Side-chain replacements in a nanobody against ATP synthase subunit epsilon

The target is ATP synthase F1 subunit epsilon from the Bacteroidota/Chlorobiota group.

Target sequence: MNIEILTLEKKILSIEAKSVIVPGKNGKFEMLNNHAPIISILDKGTIKVTDINKKEQFVDILGGSIEMFNNKITILAETE

Starting nanobody, numbered sequentially along its chain: EVQLVESGGGVVQPGGSLRLSCAASGFTVSEAIMYWYRQAAGIERELIASIFLSGYAAYVDSVKGRFTISRDNSENTMYLQMNSLRAEDTGLYYCASLGALASNPFLARRYWGQGTLVTVSS

Computed backbone of the complex, before any changes:
């Protein structure tokens, strides 16, 4: 699945990923390939992205939103 | 029954200022991520500013330093203060919100206003 993590000023991350774990309002949740369309608000926490080569990347956020549509994930993040 | 109503648009000369308002009903502005979008003729709607639940504001480069997003919880209203306006700022300005559904905190719904027109004419 394709993932972008953005602020309004820049693209933090844009890669192909096999999974993303995000800090949701009621705890962390995982987005896998071909997940149904979803939109959610994110709390302060760490986004964990696992790419297709099993490499893990971490992005700390203060909040934001996640949207999944057509196997593309877009995260608009507050990092400061 | 969520509603967003923009106001404050108008005609202004380059270098002028306007303050846009987005009056919200059906939710509390501090419990949603709020956005300002603009749409120039023939161009897709673009996100220009966001205010997050924490109150942190973020801007695209083209408006940073000139526009200020804020909210007033007592009036349940979001504002966009636009200074040093340029001809390229002409367009239809929309507010939008993203807030969690009370019945499902893992889902959120995006709501849109009808827009307010800003014309910067020289």
């Amino acid at each position: 699945m394709n993932i972008e993590i953005l602020t309004l000023e820049k693209k933090i991350l844009s890669i192909e990923a096999k999974s993303v774990i995000v800090p949701g309002k009621n705890g962390k949740f995982e987005m896998l390939n071909n997940h149904a369309p979803i939109i959610s608000i994110l709390d302060k926490g760490t986004i964990k992205v696992t790419d297709i080569n099993k490499k893990e990347q971490f992005v700390d956020i203060l909040g934001g939103s996640i949207e999944m549509f057509n196997n593309k994930i877009t995260i608009l993040a507050e990092t400061e | 029954e969520v509603q967003l109503v923009e106001s404050g648009g108008g005609v202004v000369q380059p270098g002028g200022s306007l303050r846009l308002s987005c009056a919200a009903s059906g939710f509390t502005v501090s419990e949603a991520i709020m956005y300002w979008y603009r749409q120039a003729a023939g161009i897709e709607r673009e996100l220009i500013a966001s205010i997050f639940l924490s109150g942190y504001a973020a801007y695209v480069d083209s408006v940073k330093g000139r526009f200020t997003i804020s909210r007033d919880n007592s009036e349940n209203t979001m504002y966009l203060q636009m200074n040093s306006l340029r001809a390229e700022d002409t367009g239809l300005y929309y507010c939008a919100s993203l807030g969690a559904l009370a019945s499902n905190p893992f889902l959120a719904r995006r709501y849109w206003g009808q827009g307010t027109l800003v014309t910067v004419s020289s």

All structures and binding outcomes described here are computed predictions, not laboratory measurements.

Is a nanobody with threonine in place of Ser54 and serine in place of Gly99 predicted to be the better binder? Yes, and it becomes the running best. Thr54 in CDR2 keeps the hydrogen bond to target Glu78, while position 99 in CDR3 still only grazes target Ile41. Elsewhere, binder Ser50 and Val60 come to rest on target Leu8. Neither replacement's own contacts explain the gain.

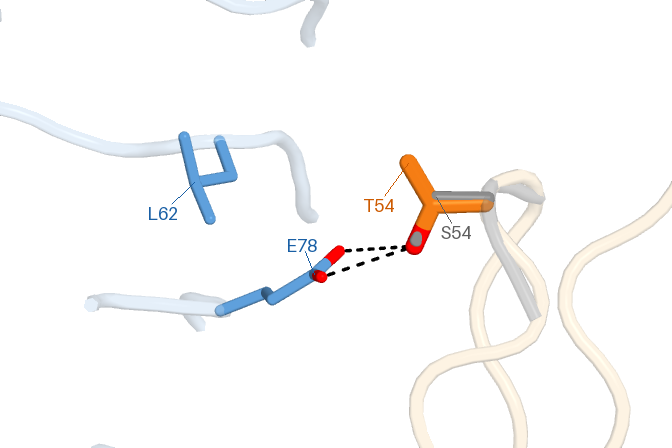
Threonine in place of Ser54 near target Leu62 and Glu78, with the old side chain gray, the new one orange and target residues blue. In every panel, a dashed line is a polar contact in that particular model; the text goes by what most predictions agree on, which may be fewer bonds.

Up, down, or flat: predicted binding with isoleucine in place of Tyr56 and tyrosine in place of Leu98? Far down. In the running best, Tyr56 lies against target Glu78 and Leu98 against target Ile39 and Ile41. This mutant cannot be placed reliably on the target. Tyrosine may be too bulky beside those isoleucines, but either replacement could be responsible.

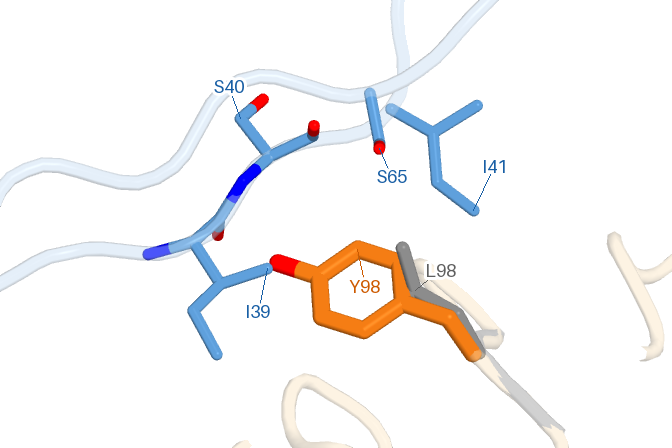
Tyrosine in place of Leu98, overlaid on the earlier design's pose, with target Ile39, Ser40, Ile41 and Ser65.

Do serine in place of Tyr56 and arginine in place of Ala100 strengthen predicted binding? Yes, and both carry forward. Ser56 trades packing against target Glu78 for a hydrogen bond. Ala100 hardly reaches target Ile41, whereas Arg100 lies along it, hydrogen-bonds to its backbone and forms a salt bridge with target Asp43. Arg100 and binder Pro105 also press against target Lys25. The added contacts plausibly outweigh the repulsion between arginine and lysine.

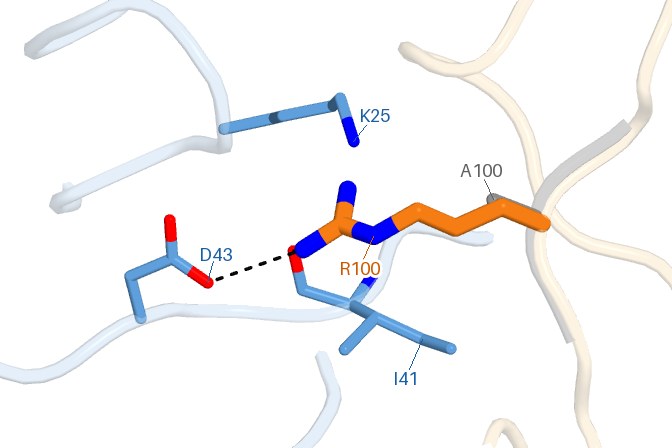
Arginine in place of Ala100, with target Lys25, Ile41 and Asp43.

Are arginine in place of Ile33 and methionine in place of Ala58 likely to make the binder stickier? No, it is predicted to be far less sticky, with no dependable bound structure. Ile33 in CDR1 had rested on target Ile41 and Gly64, and Ala58 in CDR2 on target Leu8. These nonpolar spots may have little room for longer side chains, especially a charged one.

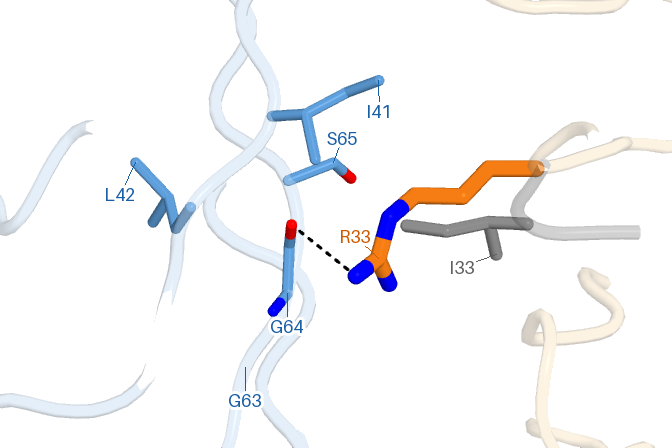
Arginine in place of Ile33, with target Ile41, Leu42, Gly63, Gly64 and Ser65.

Say we put leucine in place of Ser50 and serine in place of Thr54. Gain, loss, or no real change? A predicted gain, making this the running best. Ser50 in CDR2 touches target Leu8, while Leu50 reaches target Leu76 as well, probably a better match for that greasy pair. Position 54 returns to its starting residue and gives up packing against target Glu78, but keeps the hydrogen bond.

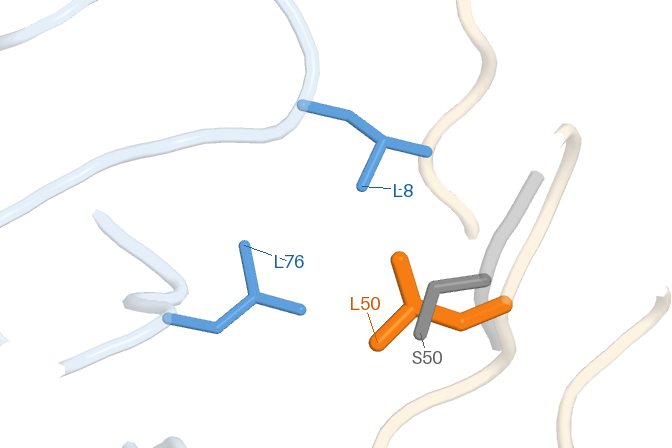
Leucine in place of Ser50, with target Leu8 and Leu76.

Is the mutant with lysine in place of Phe52 and asparagine in place of Leu98 predicted to be the better binder? No, far worse, and how it would sit is uncertain. Phe52 in CDR2 had covered target Gly64, Ala77 and Glu78, and Leu98 target Ile39 and Ile41. Making both polar probably sacrifices hydrophobic packing, whatever attraction lysine might have for the glutamate.

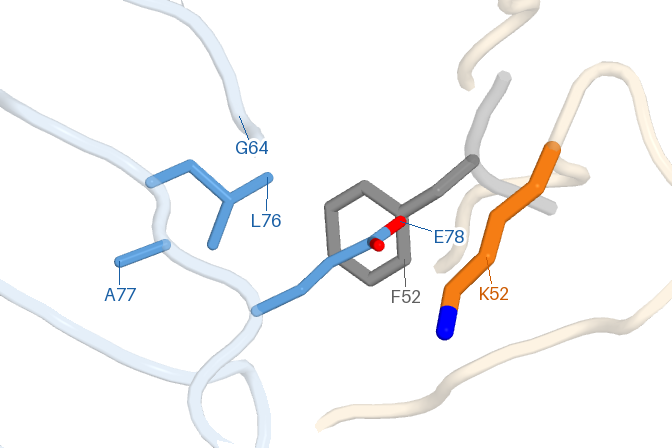
Lysine in place of Phe52, with target Gly64, Leu76, Ala77 and Glu78.

Up, down, or flat: predicted binding with leucine in place of Ile33 and glycine in place of Ser99? Sharply down, with no trustworthy complex to inspect. Ser99 only brushes target Ile41, and the starting design has a modelled interface with glycine there. Suspicion therefore leans toward position 33, where isoleucine's branching may suit target Ile41 and Gly64, though this pair cannot prove it.

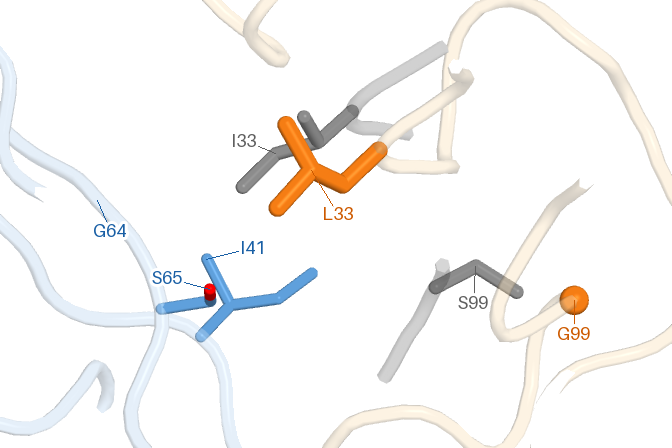
Leucine in place of Ile33 and glycine in place of Ser99, with target Ile41, Gly64 and Ser65.

Does leucine in place of Ile33 strengthen predicted binding when paired with isoleucine in place of Phe52? No, it gets much weaker. Leu33 still meets target Ile41 and Gly64 and adds Ser65. Ile52, however, leaves target Gly64 and Ala77, touching Leu62 and Glu78, and binder Ser54 loses its hydrogen bond. A branched side chain seems a poor substitute for the flat ring, though Leu33 may share the blame.

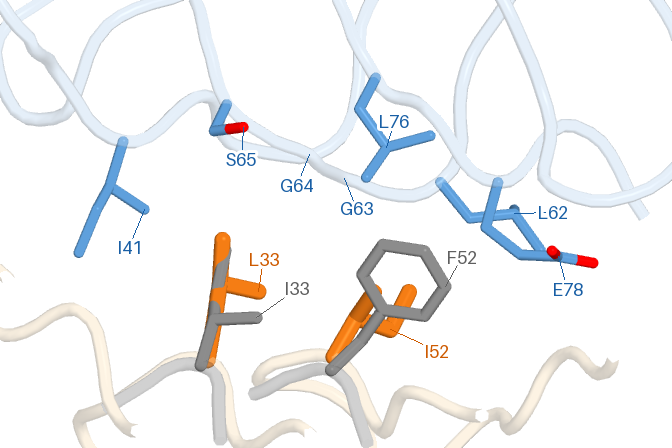
Isoleucine in place of Phe52 and leucine in place of Ile33, with target residues including Ile41, Leu62, Gly64 and Glu78.

Are asparagine in place of Phe52 and phenylalanine in place of Tyr59 likely to make the binder stickier? No, it is expected to be less sticky. Asn52 hydrogen-bonds to target Glu78 but no longer covers Gly64 and Ala77. Position 59 skims target Leu8 and Glu9 either way, and binder Val60 slips off that leucine. The new hydrogen bond apparently cannot repay the lost packing.

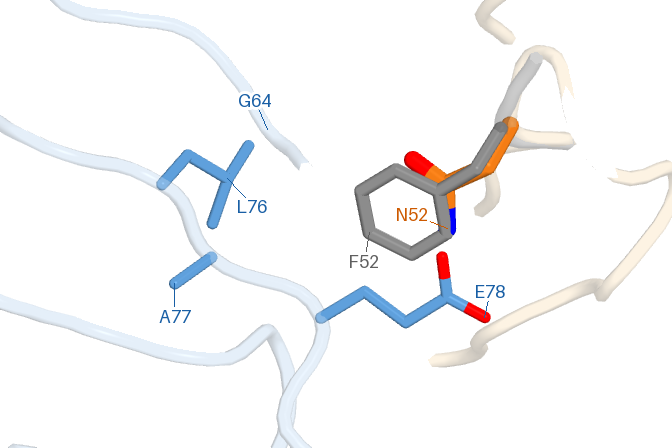
Asparagine in place of Phe52, with target Gly64, Leu76, Ala77 and Glu78.

Say we put serine in place of both Ile33 and Leu50. Gain, loss, or no real change? A large predicted loss. Ser33 makes no lasting contact, and Ser50 keeps target Leu8 but falls short of Leu76. Binder Phe52 also loses target Gly64 and Ala77, although binder Arg110 picks up target Ile39. The larger hydrophobic side chains may therefore help seat the ring as well as making their own contacts.

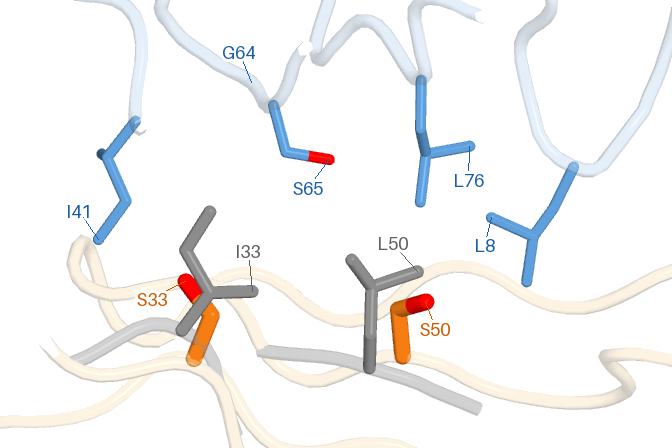
Serine in place of both Leu50 and Ile33, with target Leu8, Ile41, Gly64, Ser65 and Leu76.

Is the mutant with tyrosine in place of Ile33 and isoleucine in place of Phe106 predicted to be the better binder? No, far worse, with no well-defined bound arrangement. Phe106 in CDR3 had leaned on target Phe29 while its backbone hydrogen-bonded to target Ser40. Tyrosine may crowd target Ile41 and Gly64, or isoleucine may disturb CDR3; the two effects cannot be separated.

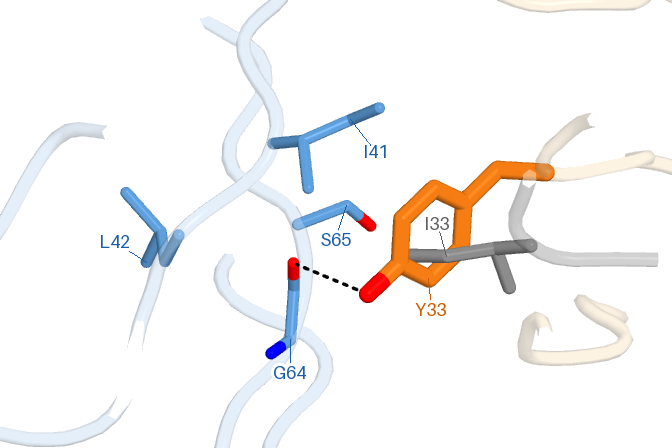
Tyrosine in place of Ile33, with target Ile41, Leu42, Gly64 and Ser65.

Up, down, or flat: predicted binding with phenylalanine in place of Ser99 and leucine in place of Phe106? Up, and both join the running best. Leu106 preserves the contact with target Phe29 and the backbone bond to Ser40, so a ring seems unnecessary here. Phe99, like serine, scarcely meets target Ile41, but binder Leu53 now settles against it. The benefit may thus be indirect.

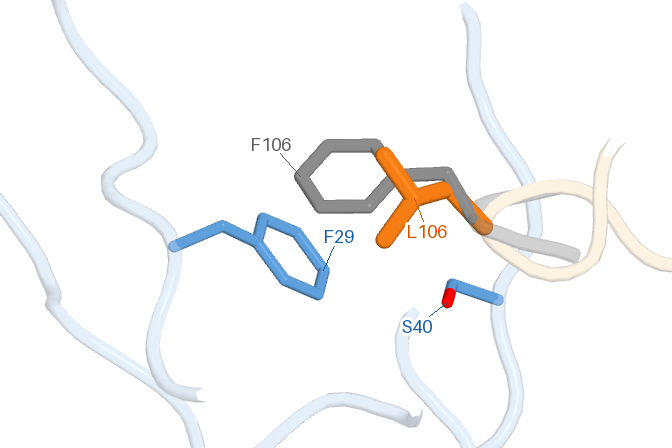
Leucine in place of Phe106, with target Phe29 and Ser40.

Do valine in place of Leu98 and tyrosine in place of Arg100 strengthen predicted binding? No, they weaken it greatly. Val98 still touches target Ile39 and Ile41. Tyr100 retains arginine's packing and its bond to the target backbone, but cannot form the salt bridge with target Asp43. Further along CDR3, Pro105 loses target Lys25, Leu106 its bond to target Ser40, and Leu107 target Ile38, suggesting that the loop loosens.

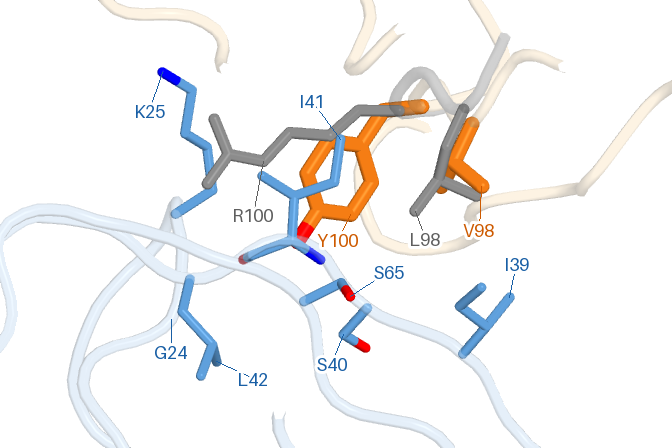
Tyrosine in place of Arg100 and valine in place of Leu98, with target residues including Lys25, Ile39, Ser40 and Ile41.

Are isoleucine in place of Ser56 and glycine in place of Leu106 likely to make the binder stickier? No, the prediction is far less sticky. Ile56 rests against target Glu78, which Ser56 by now only grazes. Gly106 keeps the backbone bond to target Ser40 but has no side chain for Phe29. Binder Pro105 and Ala108 also lose packing against target Lys25 and Ile39, respectively, perhaps because glycine makes the loop more flexible.

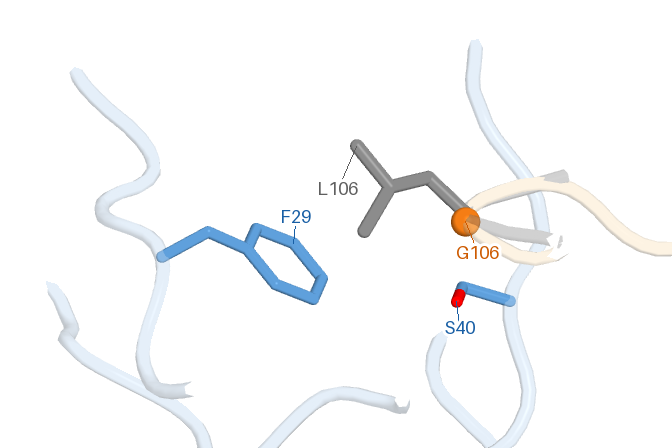
Glycine in place of Leu106, with target Phe29 and Ser40.

Say we put phenylalanine in place of Leu50 and serine in place of Arg100. Gain, loss, or no real change? A heavy predicted loss. Phe50 still spans target Leu8 and Leu76, but Ser100 loses the salt bridge and hydrogen bond and hardly reaches target Lys25 or Ile41. Binder Leu53 also leaves that isoleucine. New contacts from binder Tyr35 to target Leu76 and binder Ser56 to target Glu78 apparently cannot compensate.

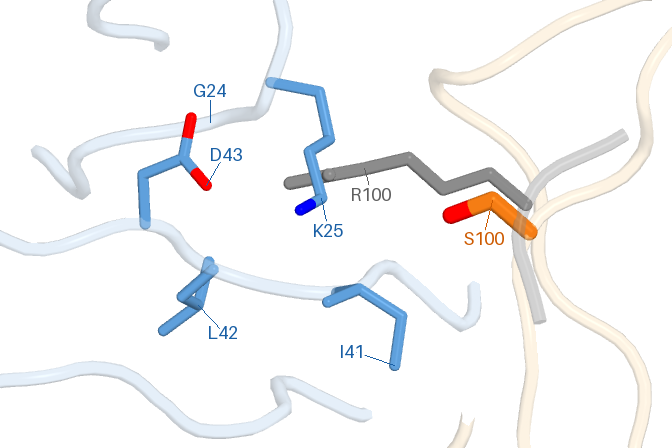
Serine in place of Arg100, with target Gly24, Lys25, Ile41, Leu42 and Asp43.

Is the mutant with asparagine in place of Ser56 and phenylalanine in place of Leu98 predicted to be the better binder? No, far worse, and it finds no convincing position on the target. Ser56 has little contact with target Glu78 to lose, so the likelier problem is a ring fitting poorly against target Ile39 and Ile41, as suspected earlier for tyrosine.

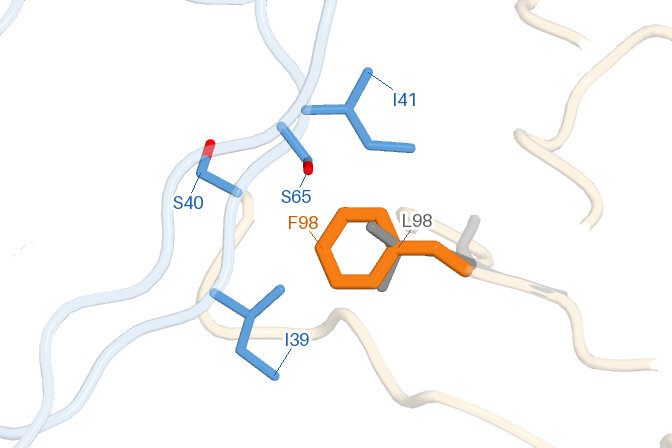
Phenylalanine in place of Leu98, overlaid on the earlier design's pose, with target Ile39, Ser40, Ile41 and Ser65.

Up, down, or flat: predicted binding with tryptophan in place of Leu50 and leucine in place of Tyr59? Steeply down. Trp50 keeps target Leu76 but exchanges Leu8 for Leu6, while position 59 stays marginal, now near target Lys10. Binder Leu47 and Val60 lose target Leu8 as binder Phe52 gains it, and binder Tyr35 and Leu47 reach target Leu76. Such reshuffling suggests that tryptophan is too large here.

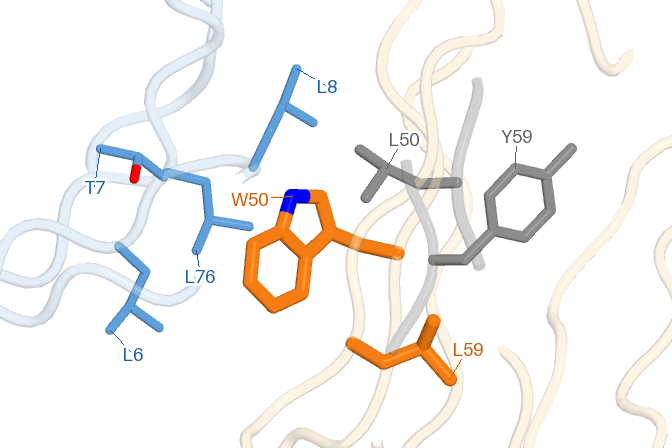
Tryptophan in place of Leu50 and leucine in place of Tyr59, with target Leu6, Thr7, Leu8 and Leu76.

Do proline in place of Tyr35 and tyrosine in place of Leu53 strengthen predicted binding? No, it becomes far weaker, and the bound geometry is unresolved. Tyr35 only brushes target Ser65, but proline could distort the nanobody's own backbone. Tyrosine might also fit poorly where Leu53 meets target Ile41.

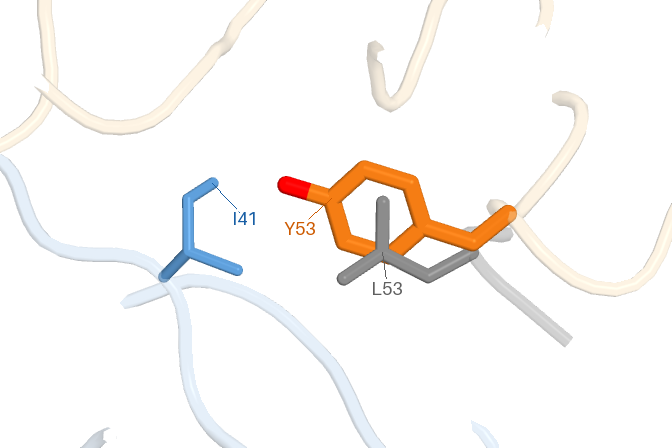
Tyrosine in place of Leu53, with target Ile41.

The best design overall differs from the start by Leu50, Ser56, Phe99, Arg100 and Leu106. It is predicted to bind far better than the start, with a confidently modelled interface.

Its sequence: EVQLVESGGGVVQPGGSLRLSCAASGFTVSEAIMYWYRQAAGIERELIALIFLSGSAAYVDSVKGRFTISRDNSENTMYLQMNSLRAEDTGLYYCASLFRLASNPLLARRYWGQGTLVTVSS

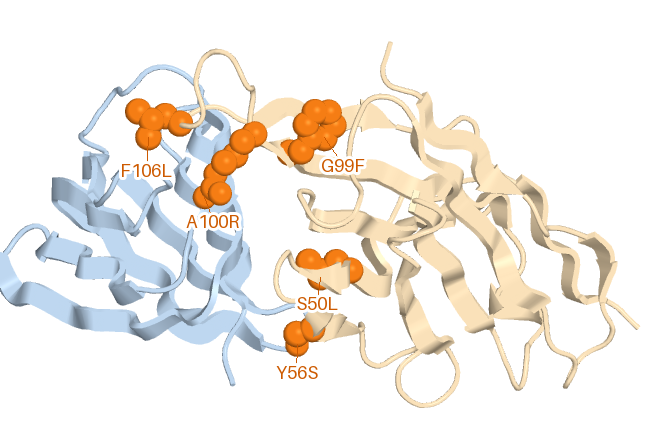
The whole final complex, with the target pale blue, the binder pale orange and side chains that differ from the start as orange spheres.

So what does this target want from a binder? The predictions favor closely fitted hydrophobic side chains: Ile33 against target Ile41 and Gly64, Leu98 against target Ile39 and Ile41, Leu50 across target Leu8 and Leu76, the Phe52 ring over target Gly64 and Ala77, and Leu106 against target Phe29. Around these they favor arginine at 100 reaching target Asp43, a small hydroxyl side chain at 54 for target Glu78, and a CDR3 backbone that hydrogen-bonds to target Ile39 and Ser40. Binder Lys64 and Arg110 form modelled salt bridges with target Glu9 and Glu67, although no mutant tests them.

Because the replacements come in pairs, individual preferences remain inferences. Still, the predictions disfavor every mutant that alters Ile33, Phe52 or Leu98, even conservatively, along with those that put a ring at 50, remove Arg100, strip the side chain from 106, or combine proline at 35 with tyrosine at 53.